Recognition of TusB by a helical minibinder

A tryptophan was the lone aromatic residue in the site examined here, set among aliphatic, polar and charged side chains. It belonged to the target, sulfurtransferase complex subunit TusB from Aeromonadales, which was paired with a minibinder of 86 residues. All structures and effects on binding described here were computed, and none was checked by experiment.

Target sequence: MLHTVKDSPLNHHTLAQALHYMQPGDRLLLWQDAVIALSAPVWRVQLEPLAANGALYVMQEDLQARGLVADFGQPLAMAELVELIAELGSPQAWS

Starting binder sequence: SMRAARELEAAIERQIRRLENNGMHDNARELRKQADKVLKVFYAAARSPSEIKSRQYLIQAKRELEGFLFLLAKFLAQLKEKLAAQ

The predicted pose of the binder on its target:
């Protein structure tokens, strides 16, 4: 299953919720304001293991819009997101 | 970038044709209406010389893209059910 998180972890609990309910084999997409989690050391501890397993995606356009560079996780273009949804089906969106 | 916009357009077109090729013409038509909204805004972002305007367009494009992805997942689930019933 694909989990998606779009809200900033600075003022929302949705990333923490997604990480808590994910099961083995699930994948996580960070997009929109949620991409700032990649710049936060507190979140790096929980996100790096997902990235090491190939289970962490980050929207490239959202990083670029915020002047961020991801050191880990798989950057996605919008085209790749369309194909991912077609492969995995309806995501669990955390908002 | 214009390359990213063209790649998105190709990915979207592939999924719309998948619905059409399986007889889901009304679903494909609805999905194409949402796709046109997404692509219009994404191309506007790609063509903008202003970083501020490009960011504004990308925020709008994300709202439209969420709507598109919701419809896509819904219609592909319906296609899966249709094929399983045959």
């Amino acid at each position: 299953m694909l989990h998606t998180v779009k809200d900033s972890p600075l003022n929302h609990h949705t990333l923490a919720q997604a990480l808590h309910y994910m099961q083995p084999g699930d994948r996580l997409l960070l997009w929109q304001d949620a991409v700032i989690a990649l710049s936060a050391p507190v979140w790096r501890v929980q996100l790096e293991p997902l990235a090491a397993n190939g289970a962490l995606y980050v929207m490239q356009e959202d990083l670029q819009a915020r002047g961020l560079v991801a050191d880990f996780g798989q950057p996605l273009a919008m085209a790749e997101l369309v194909e991912l949804i077609a492969e995995l089906g309806s995501p669990q969106a955390w908002s | 970038s214009m390359r990213a916009a063209r790649e998105l357009e190709a990915a979207i077109e592939r999924q719309i044709r998948r619905l059409e090729n399986n007889g889901m013409h009304d679903n494909a038509r609805e999905l194409r209406k949402q796709a046109d909204k997404v692509l219009k805004v994404f191309y506007a972002a790609a063509r903008s010389p202003s970083e501020i305007k490009s960011r504004q367009y990308l925020i709008q494009a994300k709202r439209e893209l969420e709507g598109f992805l919701f419809l896509l997942a819904k219609f592909l689930a319906q296609l899966k059910e249709k094929l399983a019933a045959q």

In the starting model, the binder's third helix laid L65, F68 and L69 on a nonpolar patch formed by the target's M78, L81, V82 and I85. From the same helix, K62 and E66 rested against the target tryptophan, W31. The first helix met the target's M78, A79, V82 and E83, and the second also reached M78. A script made each mutant from the incumbent, the best binder up to that point, and changes were carried forward only when a mutant displaced it.

1. The first mutant changed R to H at position 18, in the first helix, where the arginine grazed the target's A86. It performed about as well as the incumbent in silico. The histidine found no lasting contact, while the binder's K62 gained a salt bridge to target E61. The arginine's marginal contact probably contributed little.

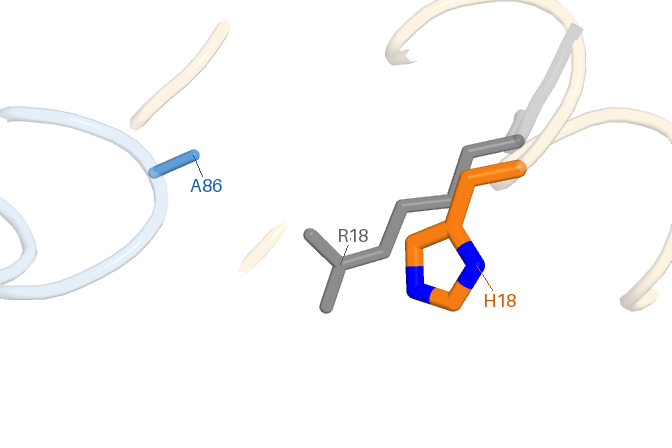
The change of R to H at position 18 beside target A86, with the old side chain in gray, the new one in orange and target residues in blue. Throughout, dashed lines are the polar contacts of just the one model drawn; the text goes by what most predictions agree on, which may be fewer bonds.

2. R to H at position 18 was next combined with E to V at position 66, whose third-helix glutamate formed a salt bridge with target K6 and lay against W31. Predicted binding was essentially unchanged. Valine kept the tryptophan contact without the ion pair, and H18 again had no steady partner. The bridge appeared dispensable, perhaps because pairing charges often barely repays the cost of taking them from water.

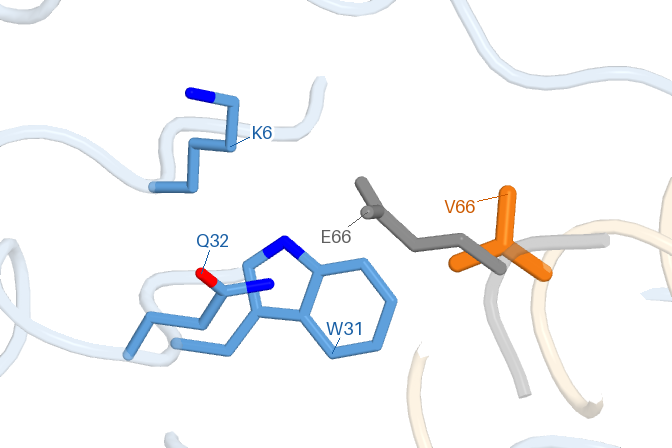
E to V at position 66, with target K6, W31 and Q32.

3. A to S at position 4 altered a first-helix residue that had no persistent contact with the target. The mutant was level with the incumbent in silico. Serine made no such contact either, so its hydroxyl presumably had nothing to add.

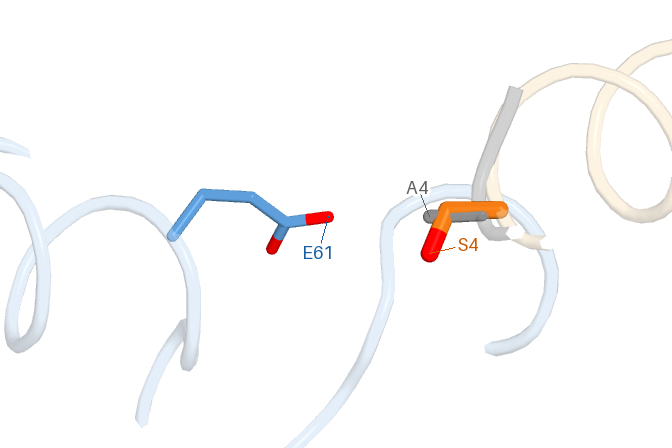
A to S at position 4, with target E61.

4. Farther along that helix, E to M at position 7 replaced a glutamate that just brushed the target's A79. This mutant was expected to bind about as strongly as the incumbent. Methionine touched A79 just as lightly, apparently burying little of its nonpolar surface against the target.

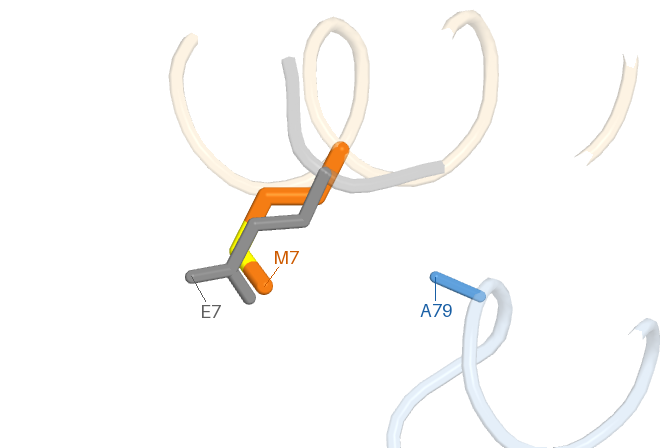
E to M at position 7, with target A79.

5. Two third-helix neighbors changed together, F to S at position 68 and L to M at position 69. The phenylalanine had covered target V82, and the leucine had nestled among L81, V82 and I85. The mutant underperformed by a wide margin in silico. Serine made no steady contact, and methionine retained V82 and I85 but lost L81. Poorer coverage of the hydrophobic patch was the likely cause, though the share of each change could not be separated.

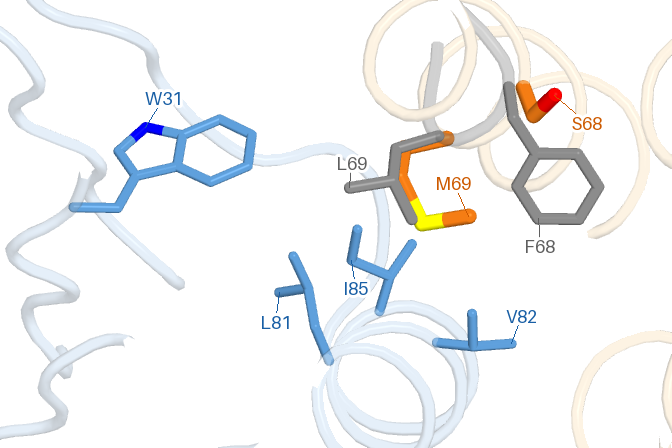
F to S at position 68 and L to M at position 69, with target W31, L81, V82 and I85.

6. A to W at position 11 enlarged a first-helix residue that sat against the target's A79 and V82. The result was expected to be a far weaker binder. It adopted a different pose, in which W11 met target W31, Q32, E61, D62 and M78 and hydrogen-bonded to D62. The indole probably could not fit where a methyl group had been, and its new contacts did not make up for the original arrangement.

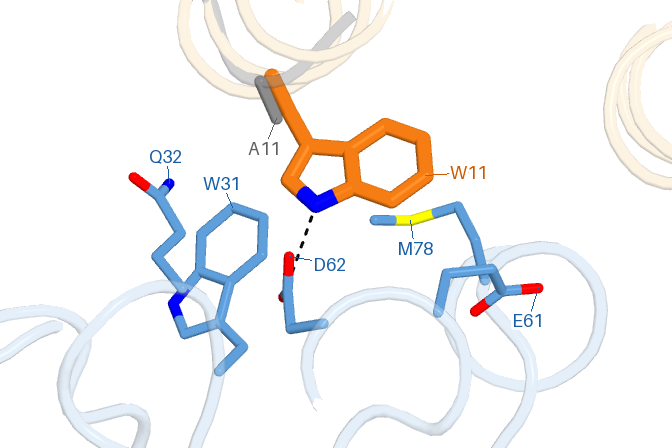
A to W at position 11, with the old binder laid onto the new pose beside target W31, Q32, E61, D62 and M78.

7. R to E at position 3 was paired with A to P at position 73. The first-helix arginine had no steady target partner, and the third-helix alanine touched target S90. This mutant outperformed the starting design in silico and became the incumbent. E3 remained out of contact, whereas P73 reached the target's I85 and G89 as well as S90. The proline ring may have fitted where the target's helix gave way to a loop, but the charge reversal could also have mattered, and neither change was tested alone.

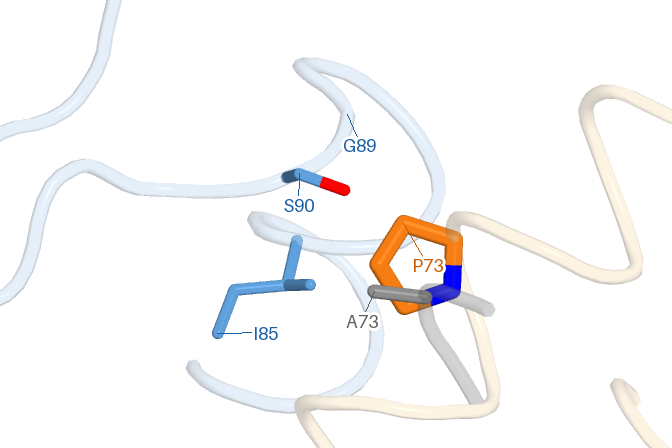
A to P at position 73, with target I85, G89 and S90.

8. I to A at position 12 trimmed a first-helix side chain that only skimmed target V82. The computed outcome was a near tie. Alanine had no lasting target contact, and the binder's Q15 no longer lay against target A86, which suggested that neither contact bore much load.

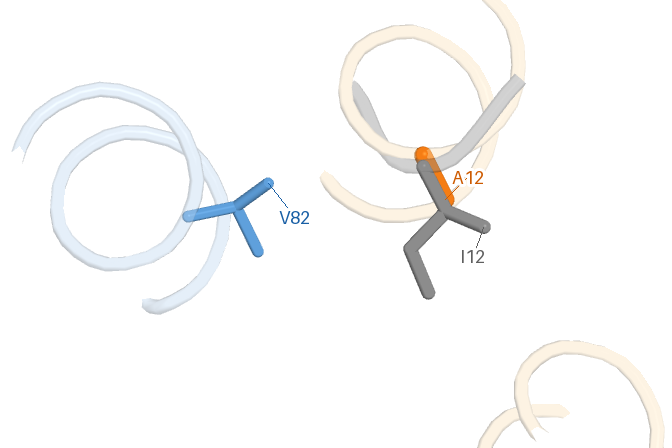
I to A at position 12, with target V82.

9. In the second helix, F to R at position 42 replaced a ring that leaned on the target's M78. The mutant was expected to be a stronger binder and took over as incumbent. Arginine leaned on M78 too, so the contacts did not explain the gain. Its positive charge might have suited the acidic residues of the site, although no new salt bridge appeared.

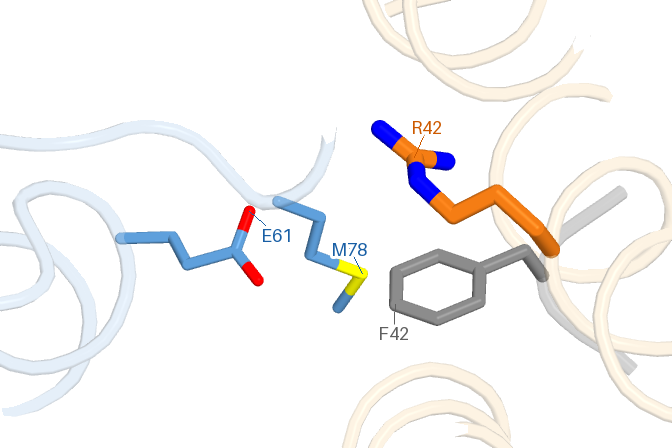
F to R at position 42, with target E61 and M78.

10. A to Y at position 11 replaced the alanine that now fitted against target A79, V82 and E83. In silico, the mutant greatly underperformed the incumbent. Tyrosine kept V82 and E83 but lost A79. The binder also lost the R14 salt bridge and Q15 hydrogen bond to target E83, and the contact of K62 with target W31. As with tryptophan, a large ring seemed to prevent the first helix from seating closely.

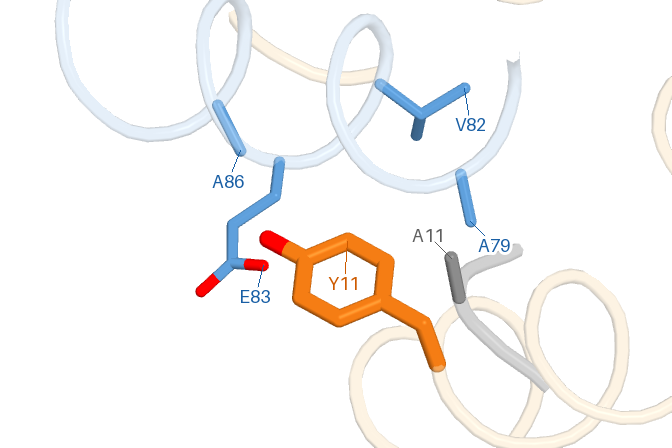
A to Y at position 11, with target A79, V82, E83 and A86.

11. E to M at position 7 was repeated, now in a binder carrying E3, R42 and P73, with the glutamate still grazing target A79. This time a weaker binder was predicted. Methionine also only grazed A79, while the binder's L8 gained contact with that residue and its E66 gained a hydrogen bond to target Q32. These additions did not account for the decline, and the effect of the change apparently depended on the surrounding sequence.

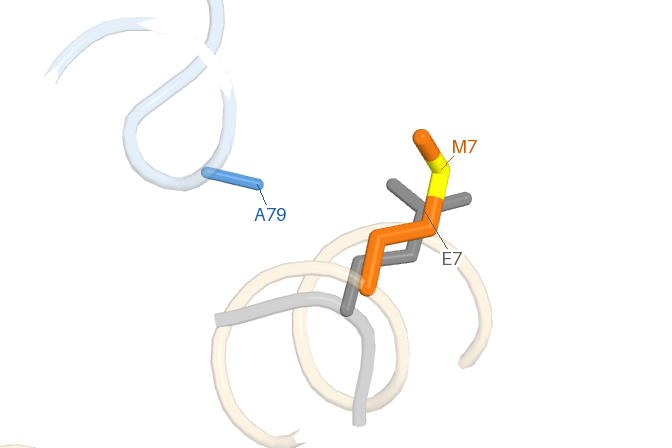
E to M at position 7, shown beside target A79.

12. R to Q at position 14 removed the charge from a first-helix residue that formed a salt bridge with target E83. The mutant roughly matched the incumbent in silico. Glutamine had no steady partner, and E83 also lost its contact with the binder's A11 and its hydrogen bond from Q15. These links thus seemed expendable, implying that their loss alone had not caused the tyrosine mutant's large decline.

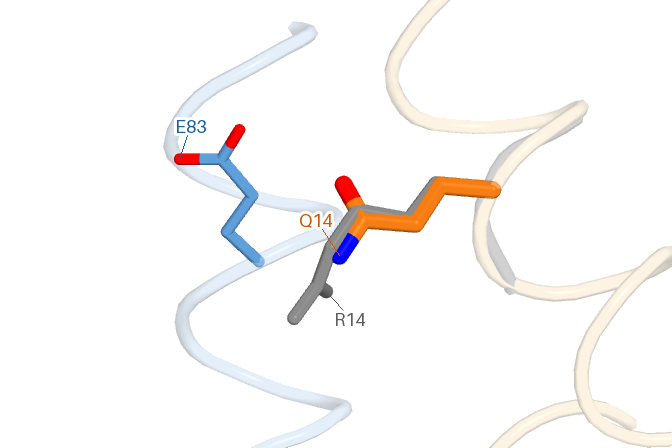
R to Q at position 14, with target E83.

13. K to S at position 62 shortened a third-helix residue that stretched across target W31, Q32, D62 and M78 and paired its charge with D62. The mutant outperformed the incumbent in silico and replaced it. Serine formed a hydrogen bond to D62 and a backbone hydrogen bond to Q32. The binder's L58 and I59 gained contact with target A65, and its L65 with target W31, although R42 left target M78. The smaller residue probably let the helix settle closer while still offering the aspartate a polar partner.

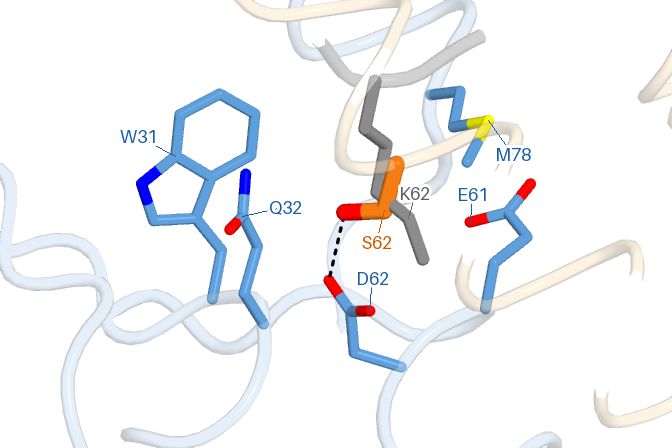
K to S at position 62, with target W31, Q32, E61, D62 and M78.

14. E to T at position 7 again replaced the glutamate that lightly touched target A79. No appreciable difference in binding was expected. Threonine kept the glancing contact, and the binder's L8 gained one with A79. A negative charge here was evidently not required in this incumbent.

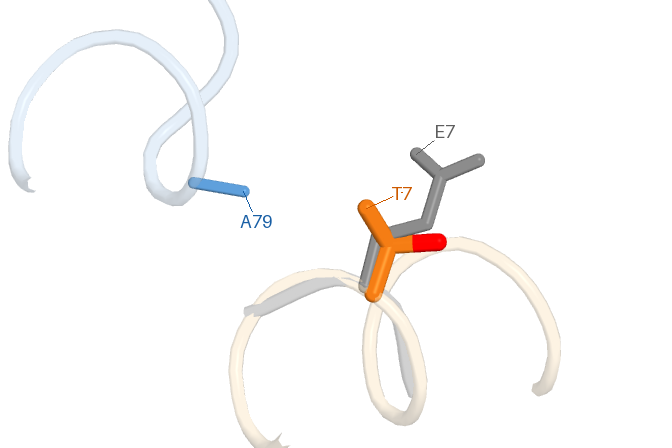
E to T at position 7, with target A79.

15. R to K at position 55 came with L to A at position 58, both early in the third helix. The arginine had rested on target A65, and the leucine on target E61, Q64 and A65. The pair left performance in silico about where it was. Lysine preserved the A65 contact, whereas alanine merely brushed target A65 and M78. Packing at this end of the interface appeared to be of modest value.

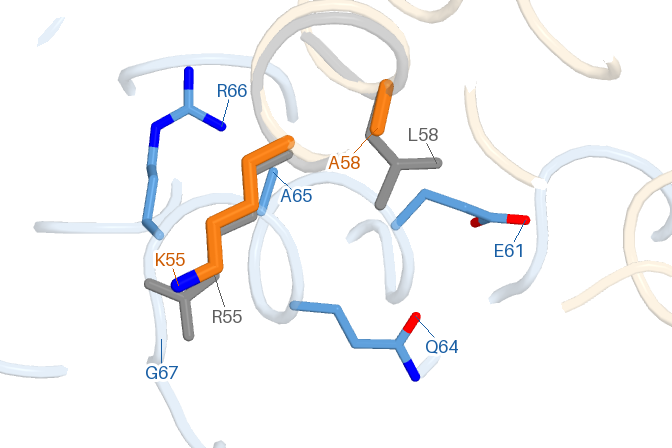
R to K at position 55 and L to A at position 58, with target E61, Q64, A65, R66 and G67.

16. L to I at position 58 moved the branch point of the side chain that lay on target E61, Q64 and A65. Mutant and incumbent were expected to be comparable binders. Isoleucine held E61 and A65 but gave up Q64, consistent with a position that demanded no exact shape.

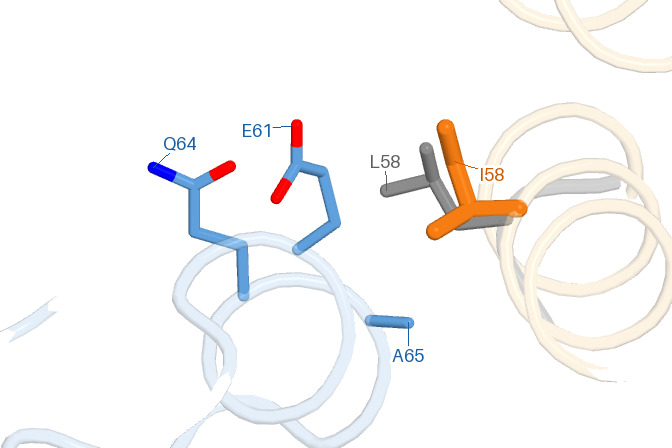
L to I at position 58, with target E61, Q64 and A65.

17. L to V at position 58 was joined by P to V at position 73. The leucine had contacted target E61, Q64 and A65, and the proline target I85, G89 and S90. The mutant ran about even with the incumbent in silico. V58 retained E61 and A65, V73 retained G89 and S90, and the binder's L72 came off target A86. Proline's particular fit therefore seemed unnecessary, at least in this combination.

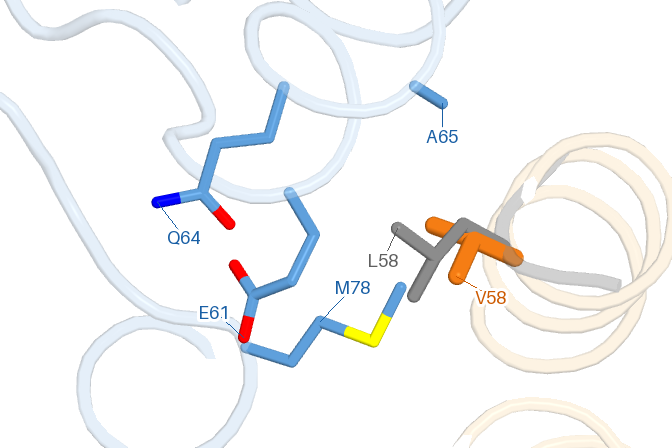
L to V at position 58, with target E61, Q64, A65 and M78.

18. A to F at position 61 put a ring on the third helix where alanine scarcely reached target M78. The mutant underperformed in silico. Phenylalanine pressed against target E61 and M78. The binder's E66 gained a hydrogen bond to target Q32 but lost its packing against K6, and its L72 parted from target A86. The added bulk may have disturbed the seating of the helix, although the contacts gave no single clear cause.

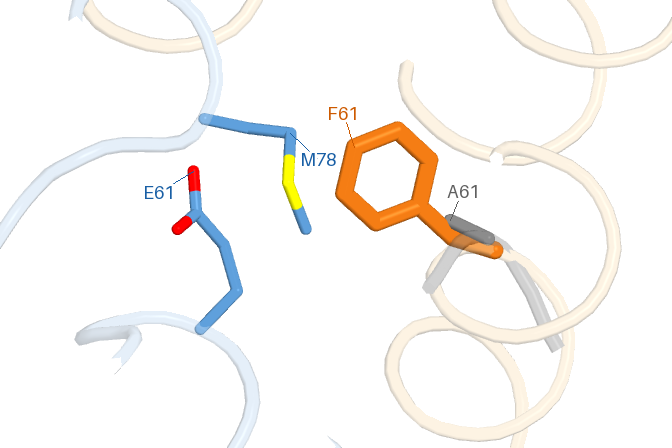
A to F at position 61, with target E61 and M78.

19. P to S at position 73 was combined with K to E at position 74. The proline had lain against target I85, G89 and S90, and the lysine had just reached S90. Predicted binding remained much the same. Serine touched S90 and hydrogen-bonded to it, while glutamate had no steady contact. The binder's E66 gained a hydrogen bond to target Q32, and its L72 lost target A86. New polar contacts may have offset the reduced packing.

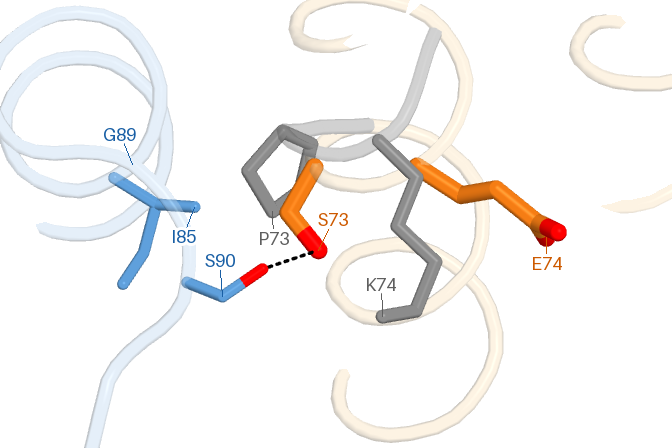
P to S at position 73 and K to E at position 74, with target I85, G89 and S90.

The best design overall was mutant 13, which carried R to E at position 3, F to R at position 42, K to S at position 62 and A to P at position 73. It was expected to be a far stronger binder than the starting design, and its interface was predicted with confidence.

Final binder sequence: SMEAARELEAAIERQIRRLENNGMHDNARELRKQADKVLKVRYAAARSPSEIKSRQYLIQASRELEGFLFLLPKFLAQLKEKLAAQ

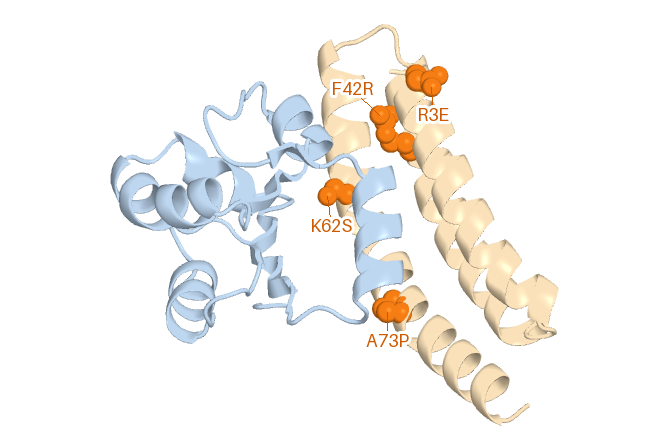
The whole final complex, with the target in pale blue, the binder in pale orange and the side chains that differ from the start as orange spheres.

The predictions favored a binder that covered the target's W31 and its M78, L81, V82 and I85 patch with large nonpolar side chains. The binder's L65, F68 and L69 did this, supported by L8, while L72 and L76 extended the contact to target A86. Beside this core, the models preferred small residues: alanine at binder positions 11 and 61, and at position 62 a serine able to hydrogen-bond to target D62. Arginine was preferred to phenylalanine at position 42 for reasons the contacts left open. Proline at position 73 was favored together with glutamate at position 3, but valine and serine were tolerated there in double mutants.

Binder position 58 accepted several aliphatic side chains, and the salt bridges to target K6 and E83 could each be lost at little predicted cost. The changes to avoid, according to the models, were above all large aromatic residues at position 11 and the joint replacement of F68 and L69 by serine and methionine. Phenylalanine at position 61 and, in one background, methionine at position 7 carried smaller penalties. Close seating of the helices on the nonpolar surface appeared to matter more than added side-chain bulk or any single ion pair.